Engineer: How does a binder cover exposed leucine and phenylalanine side chains when acids and lysines lie all around them? That is the problem at this site on bacteriohemerythrin from Clostridium acetobutylicum.

The target sequence is: MFVWKDEFELGIDKIDNEHRKLFEIANKGYELLKNEFYVDKYDKIMDIIVELKEYAEFHFSEEEDYLASIGYKKLFTHKLEHDSFIKKVESFNIKEIDYDQDKYIQEMLDFVVTWIKEHILEKDREYID

The starting minibinder, 63 residues long, is: NLSPAQRAEARKLRRMIAFLVRRLAEEQARAANGEDTGEVRDHISLGEDMLFDRREMLRRVLQ

Predicted structure:
């Protein structure tokens, strides 16, 4: 579960709003996971993962265009990290799991949220200097 | 005959392409100068892909 903090703000309104949206989508996954009564719970969670991936692709394209527009020398390194995240999210598959699916989903969402937090604080902050 | 929005998009794409060309050339020079690491090879591949995509986008705008 993610709670937005001032330390995540880069000072670029469009990018900051896109970061908030990424966490909002991830939190929808956590809320569905807590609800035991949905018949199609796992299908709904996979739909949220698709929504997250598609929004992340949109956001990364926007950020990469911004980085190119300001001449950010580490653009390629930054984009490789974005591409690696998308590839990881694409690998998620609840149906292939031979253990507790709720635990798998929890770990998957925790990975996504942790990755985004660390990427903002460690990598995105580098380009605003 | 381009609209103002299309002209603005073309200018943005041309700036991005120019920057990507310079960055790709720098990575290629690193490889030729003995820094042919996995990271440098990944940067070259990525730069080539980004350039192809942006040139295709520009072509469609100029159409």
């Amino acid at each position: 579960m993610f709670v937005w903090k001032d330390e995540f703000e880069l000072g670029i309104d469009k990018i900051d709003n896109e970061h908030r949206k990424l966490f909002e989508i991830a939190n929808k996954g956590y809320e569905l996971l807590k609800n035991e009564f949905y018949v199609d719970k796992y299908d709904k969670i996979m739909d949220i993962i698709v929504e997250l991936k598609e929004y992340a692709e949109f956001h990364f394209s926007e950020e990469e265009d911004y980085l190119a527009s300001i001449g950010y020398k580490k653009l390629f390194t930054h984009k490789l990290e974005h591409d690696s995240f998308i590839k990881k999210v694409e690998s998620f598959n609840i149906k292939e799991i031979d253990y507790d699916q709720d635990k798998y989903i929890q770990e998957m969402l925790d990975f996504v949220v942790t990755w985004i937090k660390e990427h903002i604080l460690e990598k995105d902050r580098e380009y605003i200097d | 005959n381009l609209s103002p929005a299309q002209r603005a998009e073309a200018r943005k794409l041309r700036r991005m392409i120019a920057f990507l060309v310079r960055r790709l050339a720098e990575e290629q020079a690193r490889a030729a100068n003995g820094e042919d690491t996995g990271e440098v090879r990944d940067h070259i591949s990525l730069g080539e892909d980004m350039l192809f995509d942006r040139r295709e986008m520009l072509r469609r705008v100029l159409q």

Analyst: The binder lays two helices across that mostly helical patch. All the structures and binding effects here are computed, and would need experiments to confirm them.

Engineer: What does L46A, in the binder's second helix, do?

Analyst: It is expected to help, and becomes the running best. Leu46 rests against the target's Lys79 and Leu80; alanine keeps both contacts and also touches Phe76 in this model. The smaller side chain may let the helix settle closer.

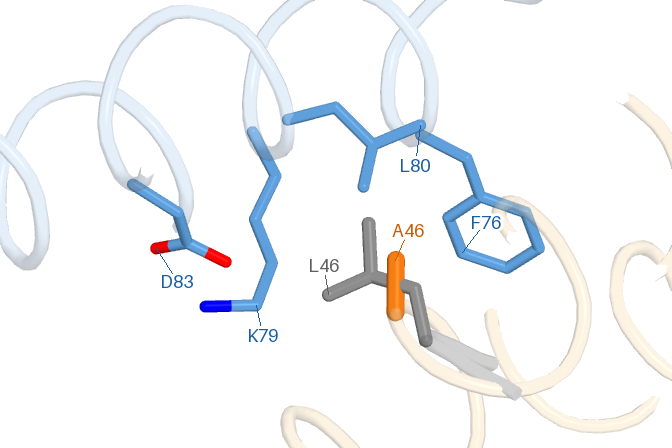
L46A beside target Phe76, Lys79, Leu80 and Asp83, with the old side chain gray, the new one orange and target residues blue. Here and below, any dashes link polar atoms that lie close in one sampled model; the text follows the consensus of the predictions, so the two can differ.

Engineer: And G47V, next door?

Analyst: Computed binding goes down sharply, so glycine stays. Gly47 only grazes the target's Phe76, and with valine the binder has no reliable placement. A branched side chain probably lacks room there.

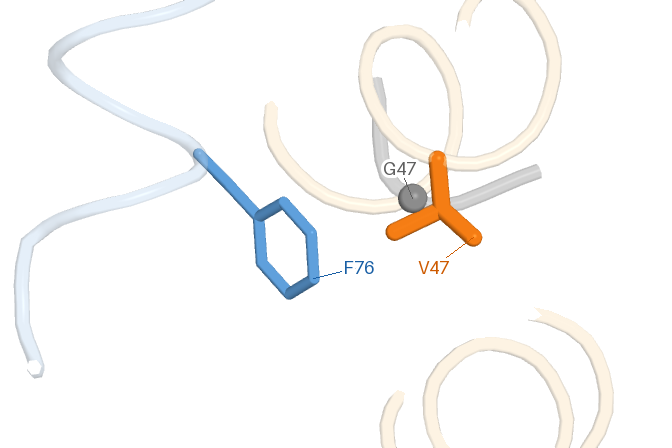
G47V shown with target Phe76.

Engineer: How about lengthening an acid on that helix with D49E?

Analyst: That is a predicted gain, and it is carried forward. Asp49 sits near the target's Asp83, a like charge. Glutamate still has that neighbour, but also lies against the target's Lys79 and forms a salt bridge with it. The extra methylene seems to supply the reach.

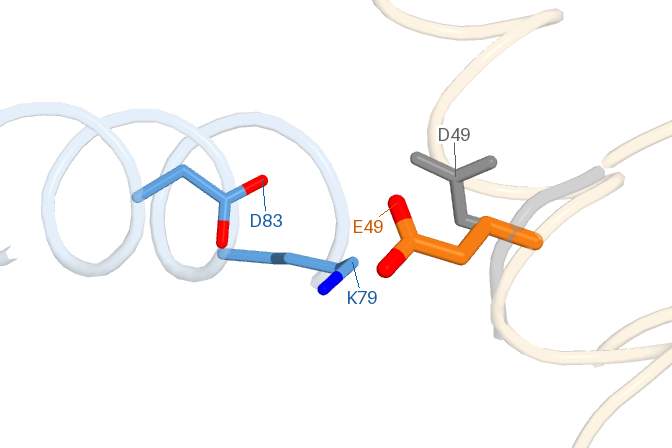
D49E with target Lys79 and Asp83.

Engineer: In the first helix, what happens with M16K?

Analyst: The variant comes out far behind in the prediction and is dropped. Met16 touches the target's Asp65 and Ala68. Lysine keeps both, adds Ser69 and forms a salt bridge with Asp65. Elsewhere, though, binder Phe19 loses target Leu75, binder Ala46 loses target Leu80, and binder Arg23 comes near the like charge of target Lys73. The new ion pair apparently cannot pay for the disturbed packing.

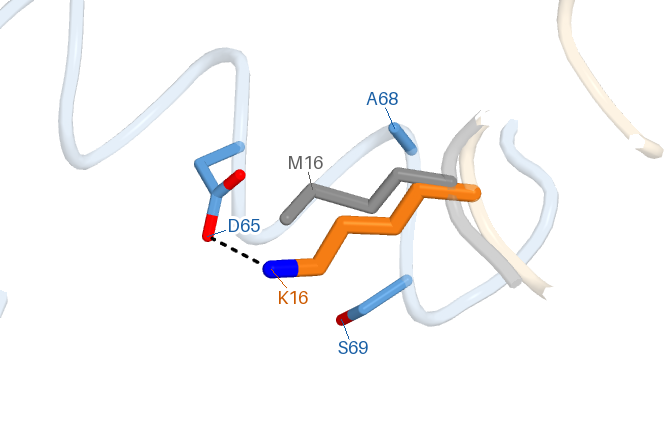
M16K near target Asp65, Ala68 and Ser69.

Engineer: What about H43R, in the second helix?

Analyst: It is expected to reduce affinity, so histidine remains. His43 leans on the target's Phe76 and hydrogen-bonds to its Thr77. Arginine keeps only the Phe76 contact, while binder Met16 and Glu27 each lose a contact too. The missing hydrogen bond is a plausible cause.

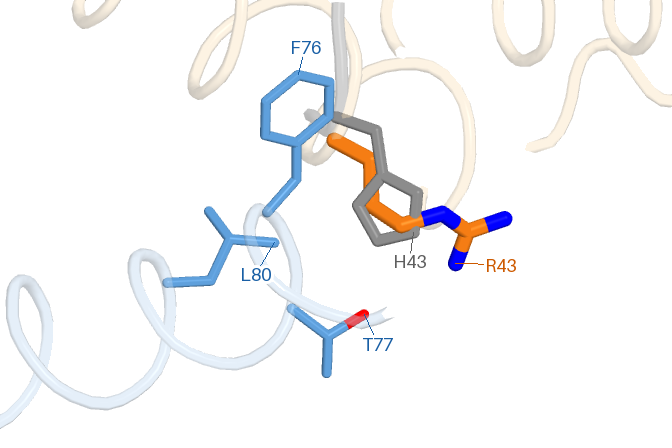
H43R alongside target Phe76, Thr77 and Leu80.

Engineer: Back in the first helix, how does M16I fare?

Analyst: Computed binding goes up, and the substitution joins the running best. Isoleucine meets the same target residues as methionine, Asp65 and Ala68. Farther off, binder Met50 gains contact with target Glu64, and binder Arg54 hydrogen-bonds to the side chain and backbone of target Ser61. A stiffer nonpolar residue may seat this end better, though its own contacts don't explain the gain.

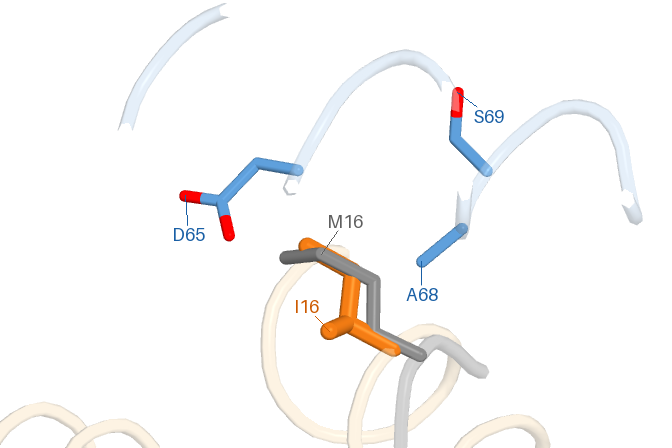
M16I near target Asp65, Ala68 and Ser69.

Engineer: Suppose the second helix gets a larger ring, with H43Y?

Analyst: Predicted binding is about level, and the running best keeps histidine. Tyrosine preserves the contact with target Phe76 and the hydrogen bond to Thr77, adding packing against Thr77 and Leu80. Taken with arginine, this suggests that the hydrogen bond matters more than extra bulk.

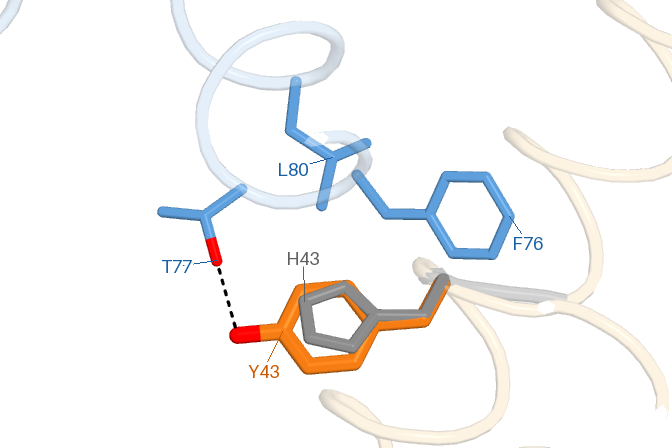
H43Y alongside target Phe76, Thr77 and Leu80.

Engineer: And trading charge for an aromatic on that helix, with E49W?

Analyst: The prediction hardly moves, so glutamate stays. Tryptophan gives up the salt bridge to target Lys79 but lies against that lysine, and removes the like charge near target Asp83. These effects may cancel. Reaching Lys79, which aspartate fails to do, seems to count more than how it is engaged.

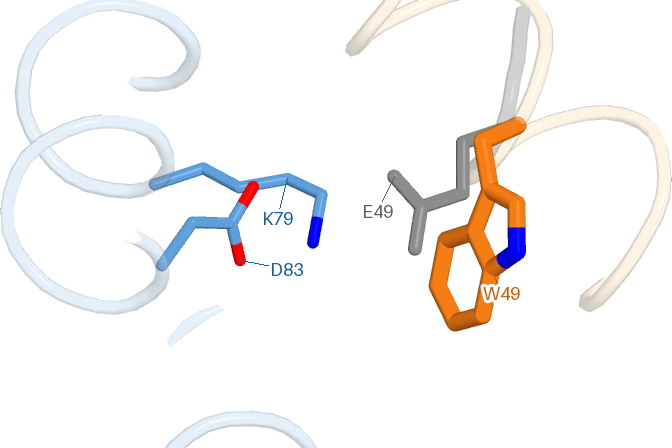
E49W with target Lys79 and Asp83.

Engineer: One residue along, what does M50D do?

Analyst: It brings a large predicted loss and is set aside. Met50 nestles among the target's Glu64, Leu75, Phe76 and Lys79. The aspartate variant yields no trustworthy arrangement to inspect, but burying a short carboxylate against leucine and phenylalanine is likely to be costly, since it must shed its water.

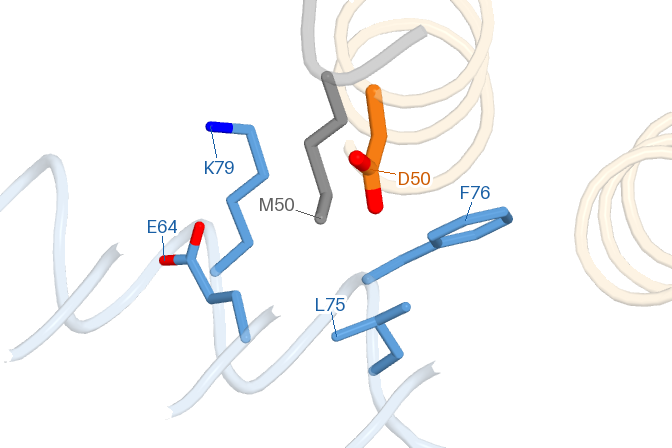
M50D amid target Glu64, Leu75, Phe76 and Lys79.

Engineer: What follows from R23Q, in the first helix?

Analyst: Expected affinity is much the same, and arginine is retained. Arg23 touches target Phe76 and hydrogen-bonds to the backbone of target Lys73. Glutamine keeps just the Phe76 contact, so that bond and the positive charge look dispensable.

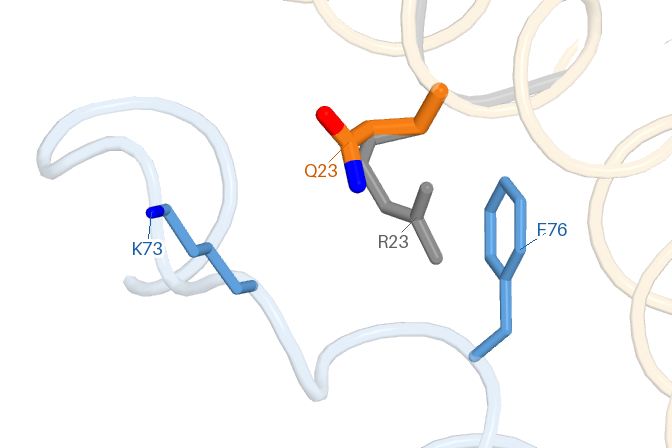
R23Q with target Lys73 and Phe76.

Engineer: A turn farther on, how about E27L?

Analyst: That is expected to hurt, so Glu27 stays. Both side chains touch target Phe76, but with leucine, binder Met50 loses that ring and binder Asp42 loses target Leu80. Leucine might seem a natural partner for phenylalanine, yet here it may shift how the other helix sits.

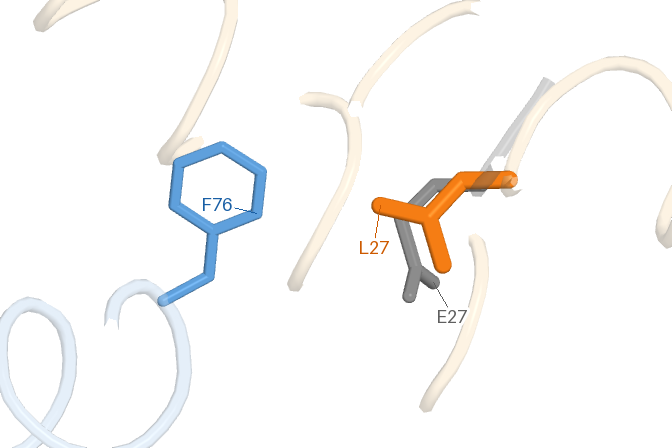
E27L shown with target Phe76.

Engineer: And D42V, in the second helix?

Analyst: It comes out behind in the prediction and is not kept. Valine touches target Leu80 just as aspartate does, while binder Ala46 loses that leucine and binder Arg54 loses its bond to the backbone of target Ser61. The branched side chain may nudge the helix, but the local contact gives no clear reason.

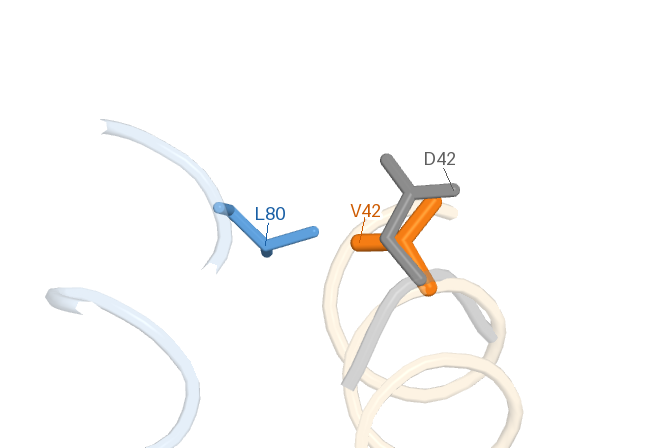
D42V next to target Leu80.

Engineer: What if that helix takes a long, flexible side chain, with G47K?

Analyst: Computed binding goes down steeply, and glycine is kept. Where Gly47 just brushes target Phe76, lysine leaves the binding geometry uncertain. Since valine does likewise with very different chemistry, lack of space is the likeliest explanation.

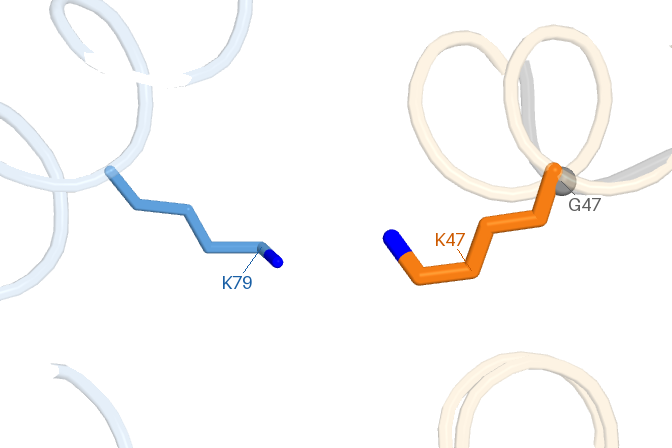
G47K with target Lys79, the old binder laid onto the new pose.

Engineer: How does M50I, on the same helix, compare?

Analyst: It is roughly a tie in the prediction, so methionine remains. Isoleucine holds on to target Phe76 and Lys79 while letting go of Glu64 and Leu75. Set against aspartate, this suggests that nonpolar character matters more here than exact shape.

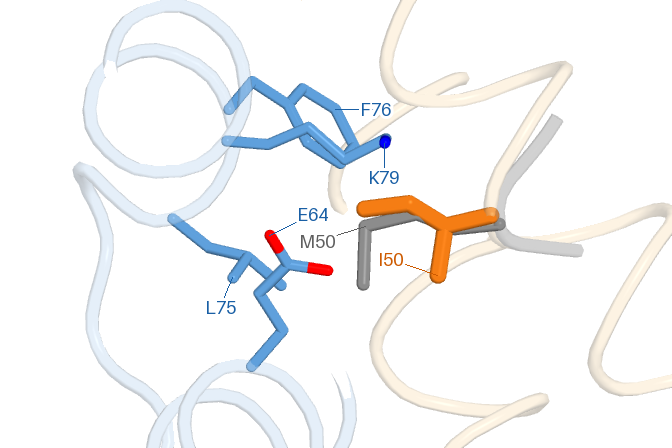
M50I amid target Glu64, Leu75, Phe76 and Lys79.

Engineer: Which design is best overall?

Analyst: The one combining L46A, D49E and M16I. It comes out far ahead of the start in the prediction, with a confidently modelled interface.

Its sequence is: NLSPAQRAEARKLRRIIAFLVRRLAEEQARAANGEDTGEVRDHISAGEEMLFDRREMLRRVLQ

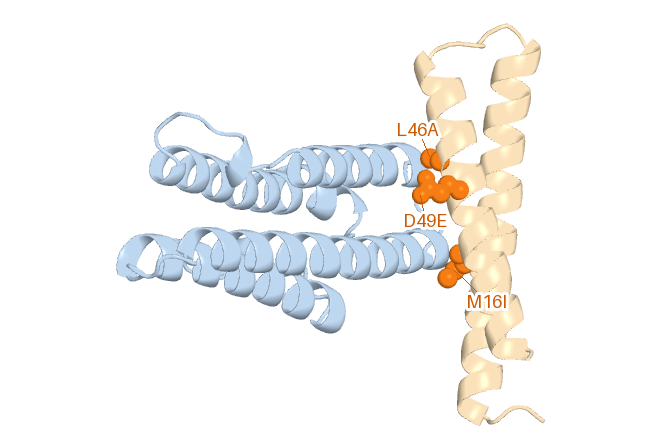
The whole final complex, with the target pale blue, the binder pale orange and the side chains changed by M16I, L46A and D49E as orange spheres.

Engineer: So what does this target want from a binder?

Analyst: The predictions favor a close fit around the target's Leu75, Phe76 and Leu80. On the binder, that means glycine at 47, alanine over leucine at 46, and a nonpolar residue such as methionine or isoleucine at 50. Binder Phe19 and Leu20 also cover this patch, though neither is varied. Isoleucine is favored at binder position 16, against target Asp65 and Ala68.

Around the edge, they favor histidine or tyrosine at 43 to hydrogen-bond with target Thr77, and a side chain at 49 long enough to reach target Lys79. Binder Arg54, also unvaried, engages target Ser61, Glu64 and Asp65, while position 23 accepts arginine or glutamine.

The largest predicted losses come from adding bulk at 47, lysine at 16 or aspartate at 50. Arginine at 43, leucine for Glu27 and valine for Asp42 are also expected to reduce affinity.